The target is a carrier domain-containing protein from Pseudomonadota.

Target (residues cited without a prefix): MELAEITKTVISLARKVDEKNITLTPESALVADLGLESVQIIEFLCEVEDHFDIVIGEDSLADVVTVSDLAELVYHLSREKKL

Starting antibody Fv (heavy chain H: and light chain L:, each numbered sequentially): VH: EVQLLESGGGLVQPGGSLRLSCAASGFTISKSYMAWVRQAPGKGLEWVSLLMKGIKVAYYADSVKGRFTISRDNSKNTLFLQMNRLRVEDTAVYFCVRSAEYSPYVFVLWGRGTLVTVSS VL: DIQMTQSPSTLSASVGDRVTMTCRASQTIDDYLAWYQQKPGKAPKLLIYQADTLESGIPSRFSGSGSGTEFTLTISSLQPDDVATYYCQQYYDEATFGLGTKVEIK

The predicted pose of the binder on its target:
Amino acid sequence: MELAEITKTVISLARKVDEKNITLTPESALVADLGLESVQIIEFLCEVEDHFDIVIGEDSLADVVTVSDLAELVYHLSREKKL
Amino acid sequence: EVQLLESGGGLVQPGGSLRLSCAASGFTISKSYMAWVRQAPGKGLEWVSLLMKGIKVAYYADSVKGRFTISRDNSKNTLFLQMNRLRVEDTAVYFCVRSAEYSPYVFVLWGRGTLVTVSS
Amino acid sequence: DIQMTQSPSTLSASVGDRVTMTCRASQTIDDYLAWYQQKPGKAPKLLIYQADTLESGIPSRFSGSGSGTEFTLTISSLQPDDVATYYCQQYYDEATFGLGTKVEIK
Repeated sequence: MELAEITKTVISLARKVDEKNITLTPESALVADLGLESVQIIEFLCEVEDHFDIVIGEDSLADVVTVSDLAELVYHLSREKKL
Repeated sequence: EVQLLESGGGLVQPGGSLRLSCAASGFTISKSYMAWVRQAPGKGLEWVSLLMKGIKVAYYADSVKGRFTISRDNSKNTLFLQMNRLRVEDTAVYFCVRSAEYSPYVFVLWGRGTLVTVSS
Repeated sequence: DIQMTQSPSTLSASVGDRVTMTCRASQTIDDYLAWYQQKPGKAPKLLIYQADTLESGIPSRFSGSGSGTEFTLTISSLQPDDVATYYCQQYYDEATFGLGTKVEIK
């Protein structure tokens, strides 16, 4: 529910696929900093979808670069689902 | 000095339009959750709109959906509220607000407000 | 839509008194509750968030408590500067404010 909690969870899920083993922050870029390839991005997004019980459409990802951006998207989609 | 300064309020007839501006100084609005909150004269507070900072998503109170649009111009460090099809019920002081870093609906920094009067 | 009910509407007390006001939510909002102070002609000022966390710069005589549906703002020793209207606001699902408690000095 709370954005801060969503952000922590997204970081936790990102660590499962983090090949660089870097310190992750809300400002970390999903591709550039985490080094995620196309398959890893899809796997990561599936983990996010399963955890939060949401559907992430490709059009929704247009503005998503960082962990923080993805957390905002999860927040938004979680609220839409409740409607 | 960190502050918000609203402008653009005034007298307008029902059905009219008005655009409010909020100039931010001392911080970058594109890195903050920004909102509008209003207060009718002698009444309580009502949240109007919230703009996300990363994704292009905005939220609106049911009372203003379809009539009001929140936006920002990052080059001018300015937040806007476009108000269309104004009603007498929209008469209020409108506050520009910066929210807490990780809690978009916790309203930390407030402008002084600008009065919008909708009257025939 | 989550409704916030504040009581009392108006509260009169003497300087130095302990002042308590309440806020009730129409459903559980966990601890996602904020309190604001507003003086006439001024913008609101955030006092407390997360039900009981004091905002930076707010005097320690202000405290909050509660969770779920029942919340309390307390001023341990009322000062003349505390004459204001106090609003609670849920942020569990968007934002909804109570109608306020006006605090006056006798």

All structures and outcomes here come from computation rather than measurement.

## Round 1

The starting Fv, as the working design, receives H:Ile55His + H:Val57His + H:Tyr105Lys. In CDR-H2, H:Ile55 packs against Asp63, Glu72 and Leu73, and H:Val57 against His76; in CDR-H3, H:Tyr105 grazes Tyr75. Once these mutations are in the sequence, predicted affinity is far lower. No reliable pose emerges, perhaps because polar histidines replace aliphatic packing poorly.

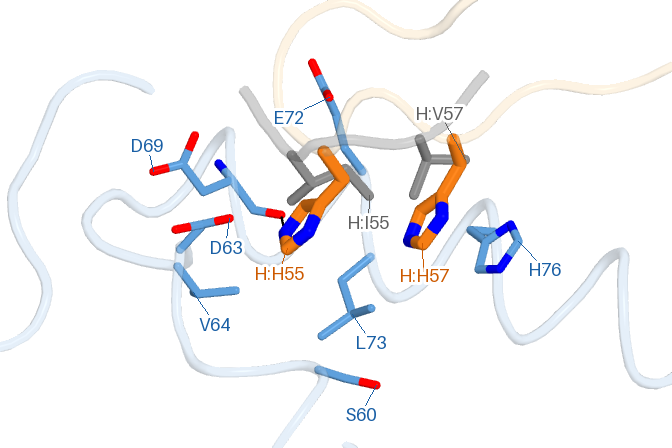
H:Ile55His + H:Val57His near Asp63, Glu72, Leu73 and His76, with old side chains gray, new ones orange and target residues blue. Throughout, dashed lines are the polar contacts of just the one model drawn; the description keeps to bonds found in a majority of the models.

## Round 2

H:Ile55Ala + H:Tyr105Gly + L:Tyr91Pro alters the same isoleucine and two tyrosines that brush Tyr75 and Glu2, respectively. Modelled affinity appears far below the working design's. The binding mode is uncertain; alanine may leave a gap, while glycine and proline may reshape their loops.

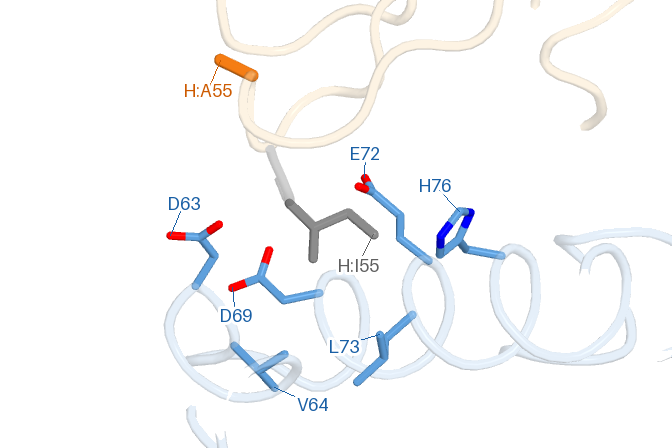
H:Ile55Ala, overlaid on the earlier pose, beside Asp63, Glu72 and Leu73.

## Round 3

H:Gly54His + H:Pro104Val + L:Tyr32Lys changes a glycine whose backbone hydrogen-bonds to Glu72, a proline against Leu3 and a tyrosine against Glu2. The predicted effect on binding is strongly unfavorable. New contacts cannot be assigned, but a bulky histidine could crowd the target helix.

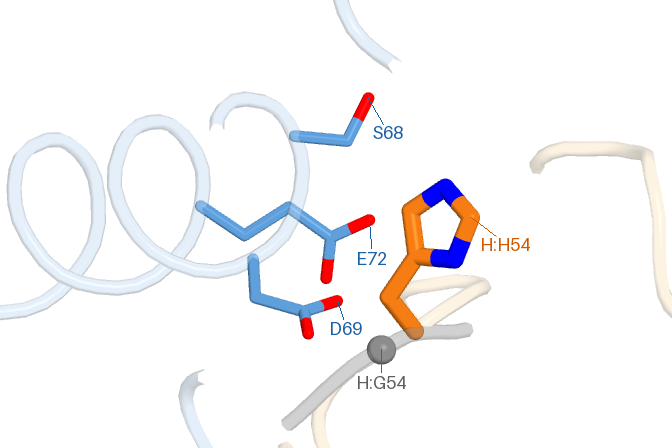
H:Gly54His with Ser68, Asp69 and Glu72.

## Round 4

In H:Lys56Tyr + H:Tyr59Met + L:Tyr92Phe, the original residues respectively contact Asp63, hydrogen-bond to His76 and skim Arg79. With these mutations, the binder is expected to bind far less avidly. Its placement is unresolved, though methionine's inability to reproduce the His76 bond may contribute.

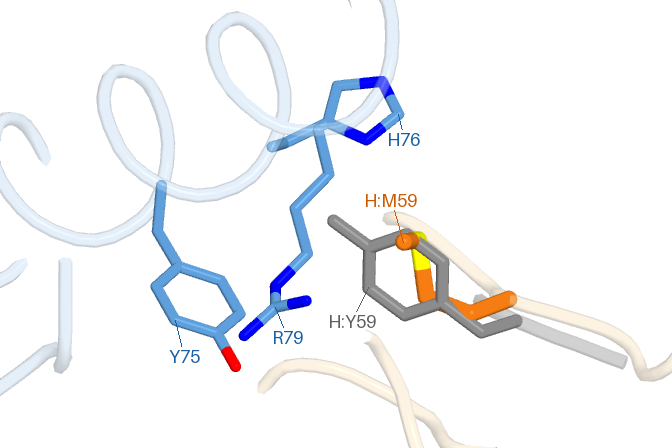
H:Tyr59Met with Tyr75, His76 and Arg79.

## Round 5

H:Ile55Tyr + H:Tyr102Ala + L:Tyr92Leu affects packing around Leu73, packing against Pro26 and a marginal Arg79 contact. In the model, this renders the binder much less sticky. No dependable pose results; tyrosine may be too large for the isoleucine's site.

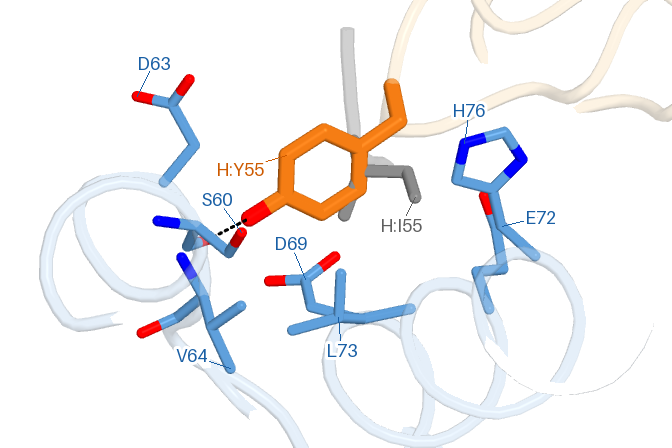
H:Ile55Tyr with Asp63, Glu72 and Leu73.

## Round 6

H:Met52Arg + H:Tyr102Lys + H:Tyr105Phe replaces a methionine lying against Glu72 and Tyr75, and the tyrosines near Pro26 and Tyr75. Predicted engagement fades sharply. The complex is poorly defined. Arginine could complement Glu72's charge, but may not fit the methionine's space.

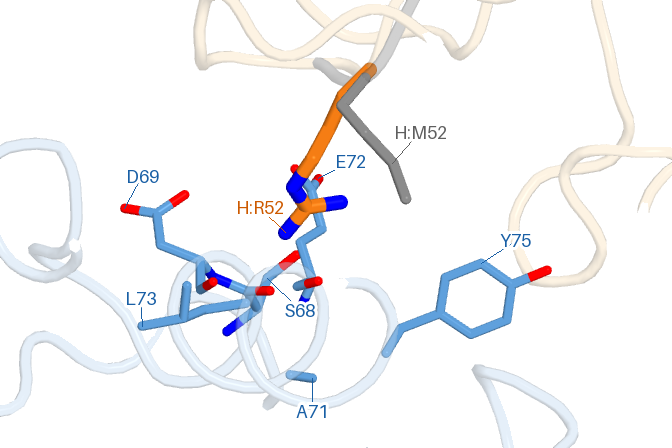
H:Met52Arg, overlaid on the earlier pose, beside Glu72 and Tyr75.

## Round 7

H:Tyr59Phe + L:Tyr92Leu + L:Asp93Asn changes the hydrogen-bond partner of His76 and two CDR-L3 neighbors of Arg79, of which L:Asp93 forms a salt bridge. With these in place, computed affinity is far lower. No trustworthy pose remains, plausibly because a hydroxyl and a charge disappear together.

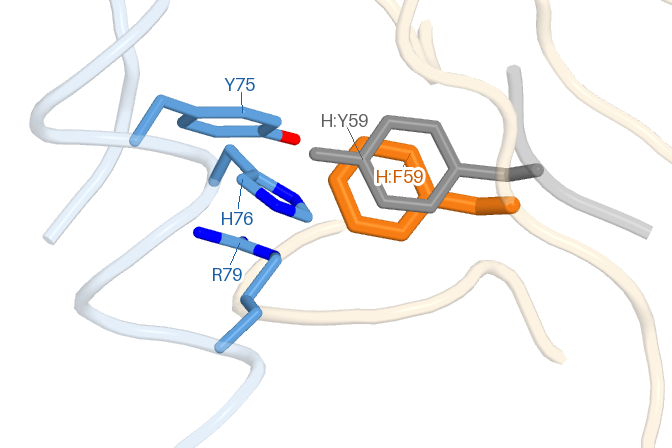
H:Tyr59Phe with Tyr75, His76 and Arg79.

## Round 8

The mutations are H:Tyr33Met + H:Gly54Ser + H:Val57Ile. In CDR-H1, H:Tyr33 packs against Leu3 and Glu72 and, like H:Gly54, hydrogen-bonds to Glu72; H:Val57 meets His76. Predicted affinity seems lower than the working design's.

H:Ser54 adds a hydrogen bond to Asp69, H:Ile57 retains His76, and H:Lys53 gains Glu72 contacts, including a salt bridge. However, H:Met33 keeps only Leu3, and H:Ile55 loses its backbone bond to Glu72. These losses may outweigh the gains.

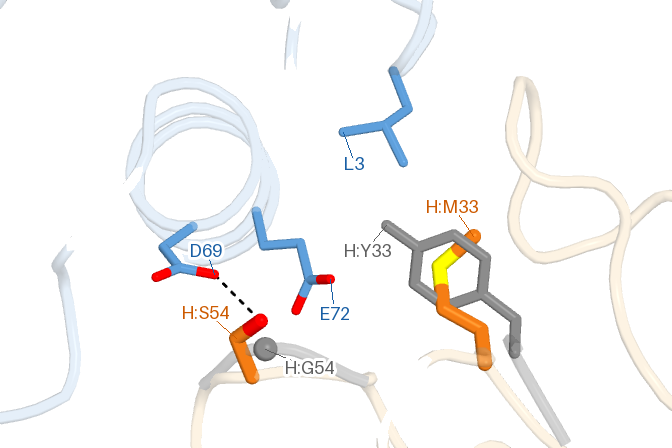
H:Gly54Ser + H:Tyr33Met with Leu3, Asp69 and Glu72.

## Round 9

H:Ile55Phe + H:Lys56Met + L:Tyr91Ser replaces two residues touching Asp63 and one grazing Glu2. The computed effect is strongly unfavorable. The Fv cannot be placed reliably; a rigid ring may suit H:55 less than a branched side chain does.

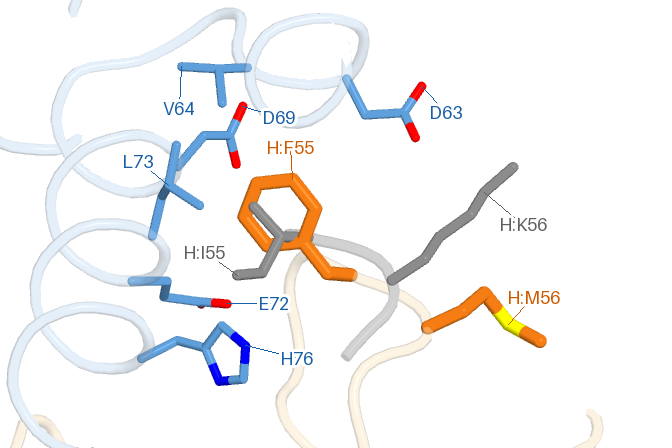
H:Ile55Phe + H:Lys56Met with Asp63, Glu72 and Leu73.

## Round 10

H:Tyr33Asn + H:Val57Ile + L:Glu94Gly involves the ring against Leu3 and Glu72, the valine against His76 and a salt bridge to Arg79. The resulting binder is predicted to bind far less avidly. Its pose is uncertain, possibly reflecting the loss of both aromatic packing and charge pairing.

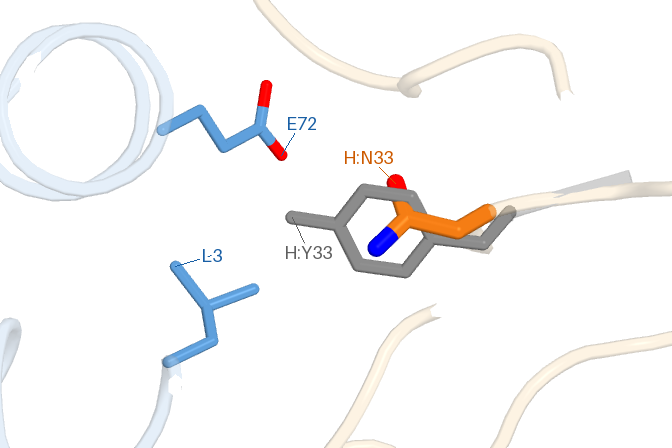
H:Tyr33Asn with Leu3 and Glu72.

## Round 11

H:Pro104Val + H:Tyr105Phe + L:Glu94Asp changes residues that respectively pack against Leu3, brush Tyr75 and pair with Arg79. In the model, this makes the binder stickier, and the variant replaces the starting Fv as the working design.

H:Val104 lightly touches Leu3 and Tyr75, H:Phe105 still brushes Tyr75, and L:Asp94 preserves the salt bridge with a shorter side chain. These contacts do not explain the gain.

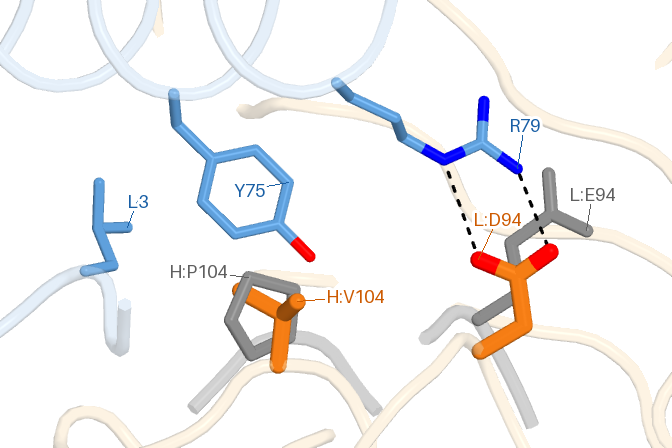
H:Pro104Val + L:Glu94Asp with Leu3, Tyr75 and Arg79.

## Round 12

The mutations are H:Ile55Leu + H:Tyr59Ser + H:Tyr102Thr. H:Ile55 now contacts Asp69, Glu72 and Leu73, H:Tyr59 spans Tyr75, His76 and Arg79, and H:Tyr102 skims Glu2 and Ala4. Engagement is expected to fade markedly. No clear pose emerges; serine is probably too short to cover the tyrosine's stretch of helix.

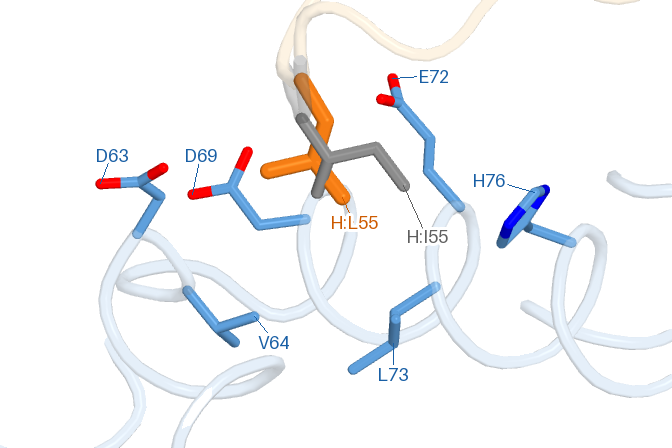
H:Ile55Leu with Asp69, Glu72 and Leu73.

## Round 13

H:Phe105Met + L:Tyr32Asn + L:Asp94Gly alters a faint Tyr75 contact, packing against Glu2 and an Arg79 salt bridge. Once these are introduced, predicted affinity is far lower. H:Met105 and L:Asn32 make no persistent contact, and L:Gly94 scarcely reaches Arg79. Although H:Val104 gains packing against Leu3, the lost light-chain contacts probably matter more.

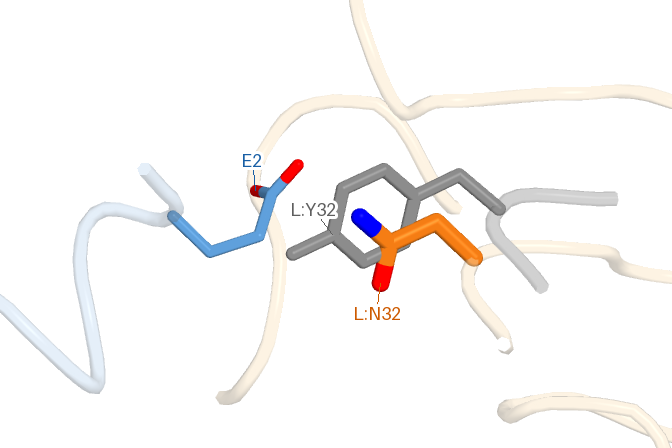
L:Tyr32Asn with Glu2.

## Round 14

H:Ile55Leu + H:Tyr59Phe + H:Tyr102Asn revisits the residues contacting Glu72, His76 and, faintly, Ala4. Computed affinity appears far below the working design's, and the pose is unreliable. Isoleucine's branching or the H:Tyr59 hydroxyl may matter, although neither is tested alone.

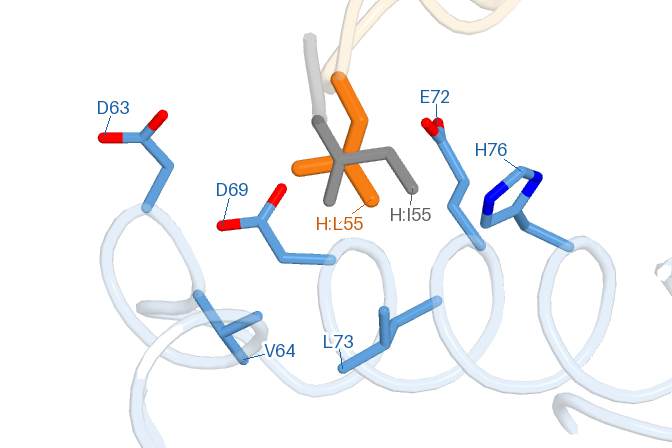
H:Ile55Leu beside Asp69, Glu72, Leu73 and His76.

## Round 15

H:Tyr33Phe + H:Gly54Ser + H:Val108Asp changes two hydrogen-bond partners of Glu72 and a CDR-H3 residue without stable target contact. Predicted engagement intensifies, and this variant becomes the working design.

H:Phe33 loses the hydrogen bond but still packs against Leu3 and Glu72. H:Ser54 hydrogen-bonds to Asp69 and Glu72, while H:Lys53 gains a bond to Ser68, plus a backbone bond and salt bridge to Glu72. H:Asp108 forms no lasting contact, and some packing against Tyr75 and Asp63 is lost. The richer polar network plausibly helps. Because H:Gly54Ser also appears in round 8, any benefit may depend on its surroundings, such as a ring at H:33.

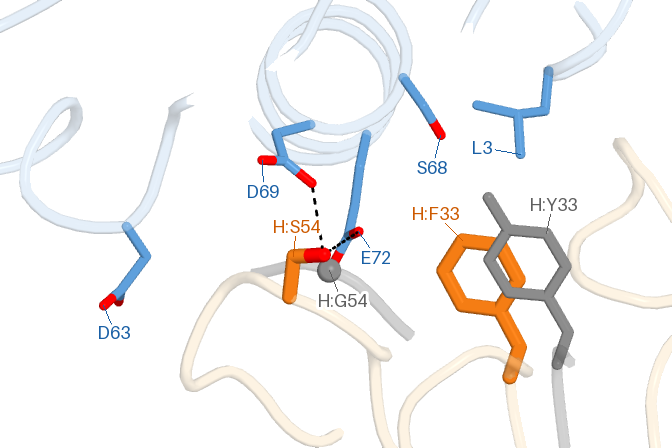
H:Gly54Ser + H:Tyr33Phe with Leu3, Ser68, Asp69 and Glu72.

## What the predictions favor

The best design combines rounds 11 and 15 and is predicted to bind far better than the start, with a confidently modelled interface: VH: EVQLLESGGGLVQPGGSLRLSCAASGFTISKSFMAWVRQAPGKGLEWVSLLMKSIKVAYYADSVKGRFTISRDNSKNTLFLQMNRLRVEDTAVYFCVRSAEYSVFVFDLWGRGTLVTVSS VL: DIQMTQSPSTLSASVGDRVTMTCRASQTIDDYLAWYQQKPGKAPKLLIYQADTLESGIPSRFSGSGSGTEFTLTISSLQPDDVATYYCQQYYDDATFGLGTKVEIK

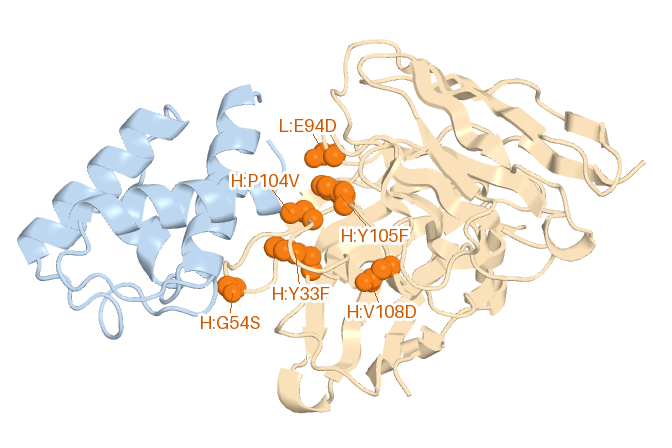
The final complex, with the target pale blue, the binder pale orange and side chains differing from the start as orange spheres.

Because mutations always come in threes, individual preferences are inferred. CDR-H2 carries much of the interface along the helix bearing Glu72 and His76. There, the predictions favor a small hydrogen-bond donor at H:54, lysines at H:53 and H:56 facing Glu72 and Asp63, nonpolar packing from H:Met52, H:Ile55 and H:Val57, and tyrosine at H:59.

Near the target's N terminus, they favor aromatic rings at H:33, H:102, L:32 and L:91, a hydrogen bond from H:Ser103 to Glu2, and a compact nonpolar residue at H:104. Arg79 is best met by an acid at L:94.

The predictions argue against replacing H:Ile55 or H:Tyr59, even conservatively, placing bulk at H:54, removing the rings at H:33 or L:32, and neutralizing the acids facing Arg79.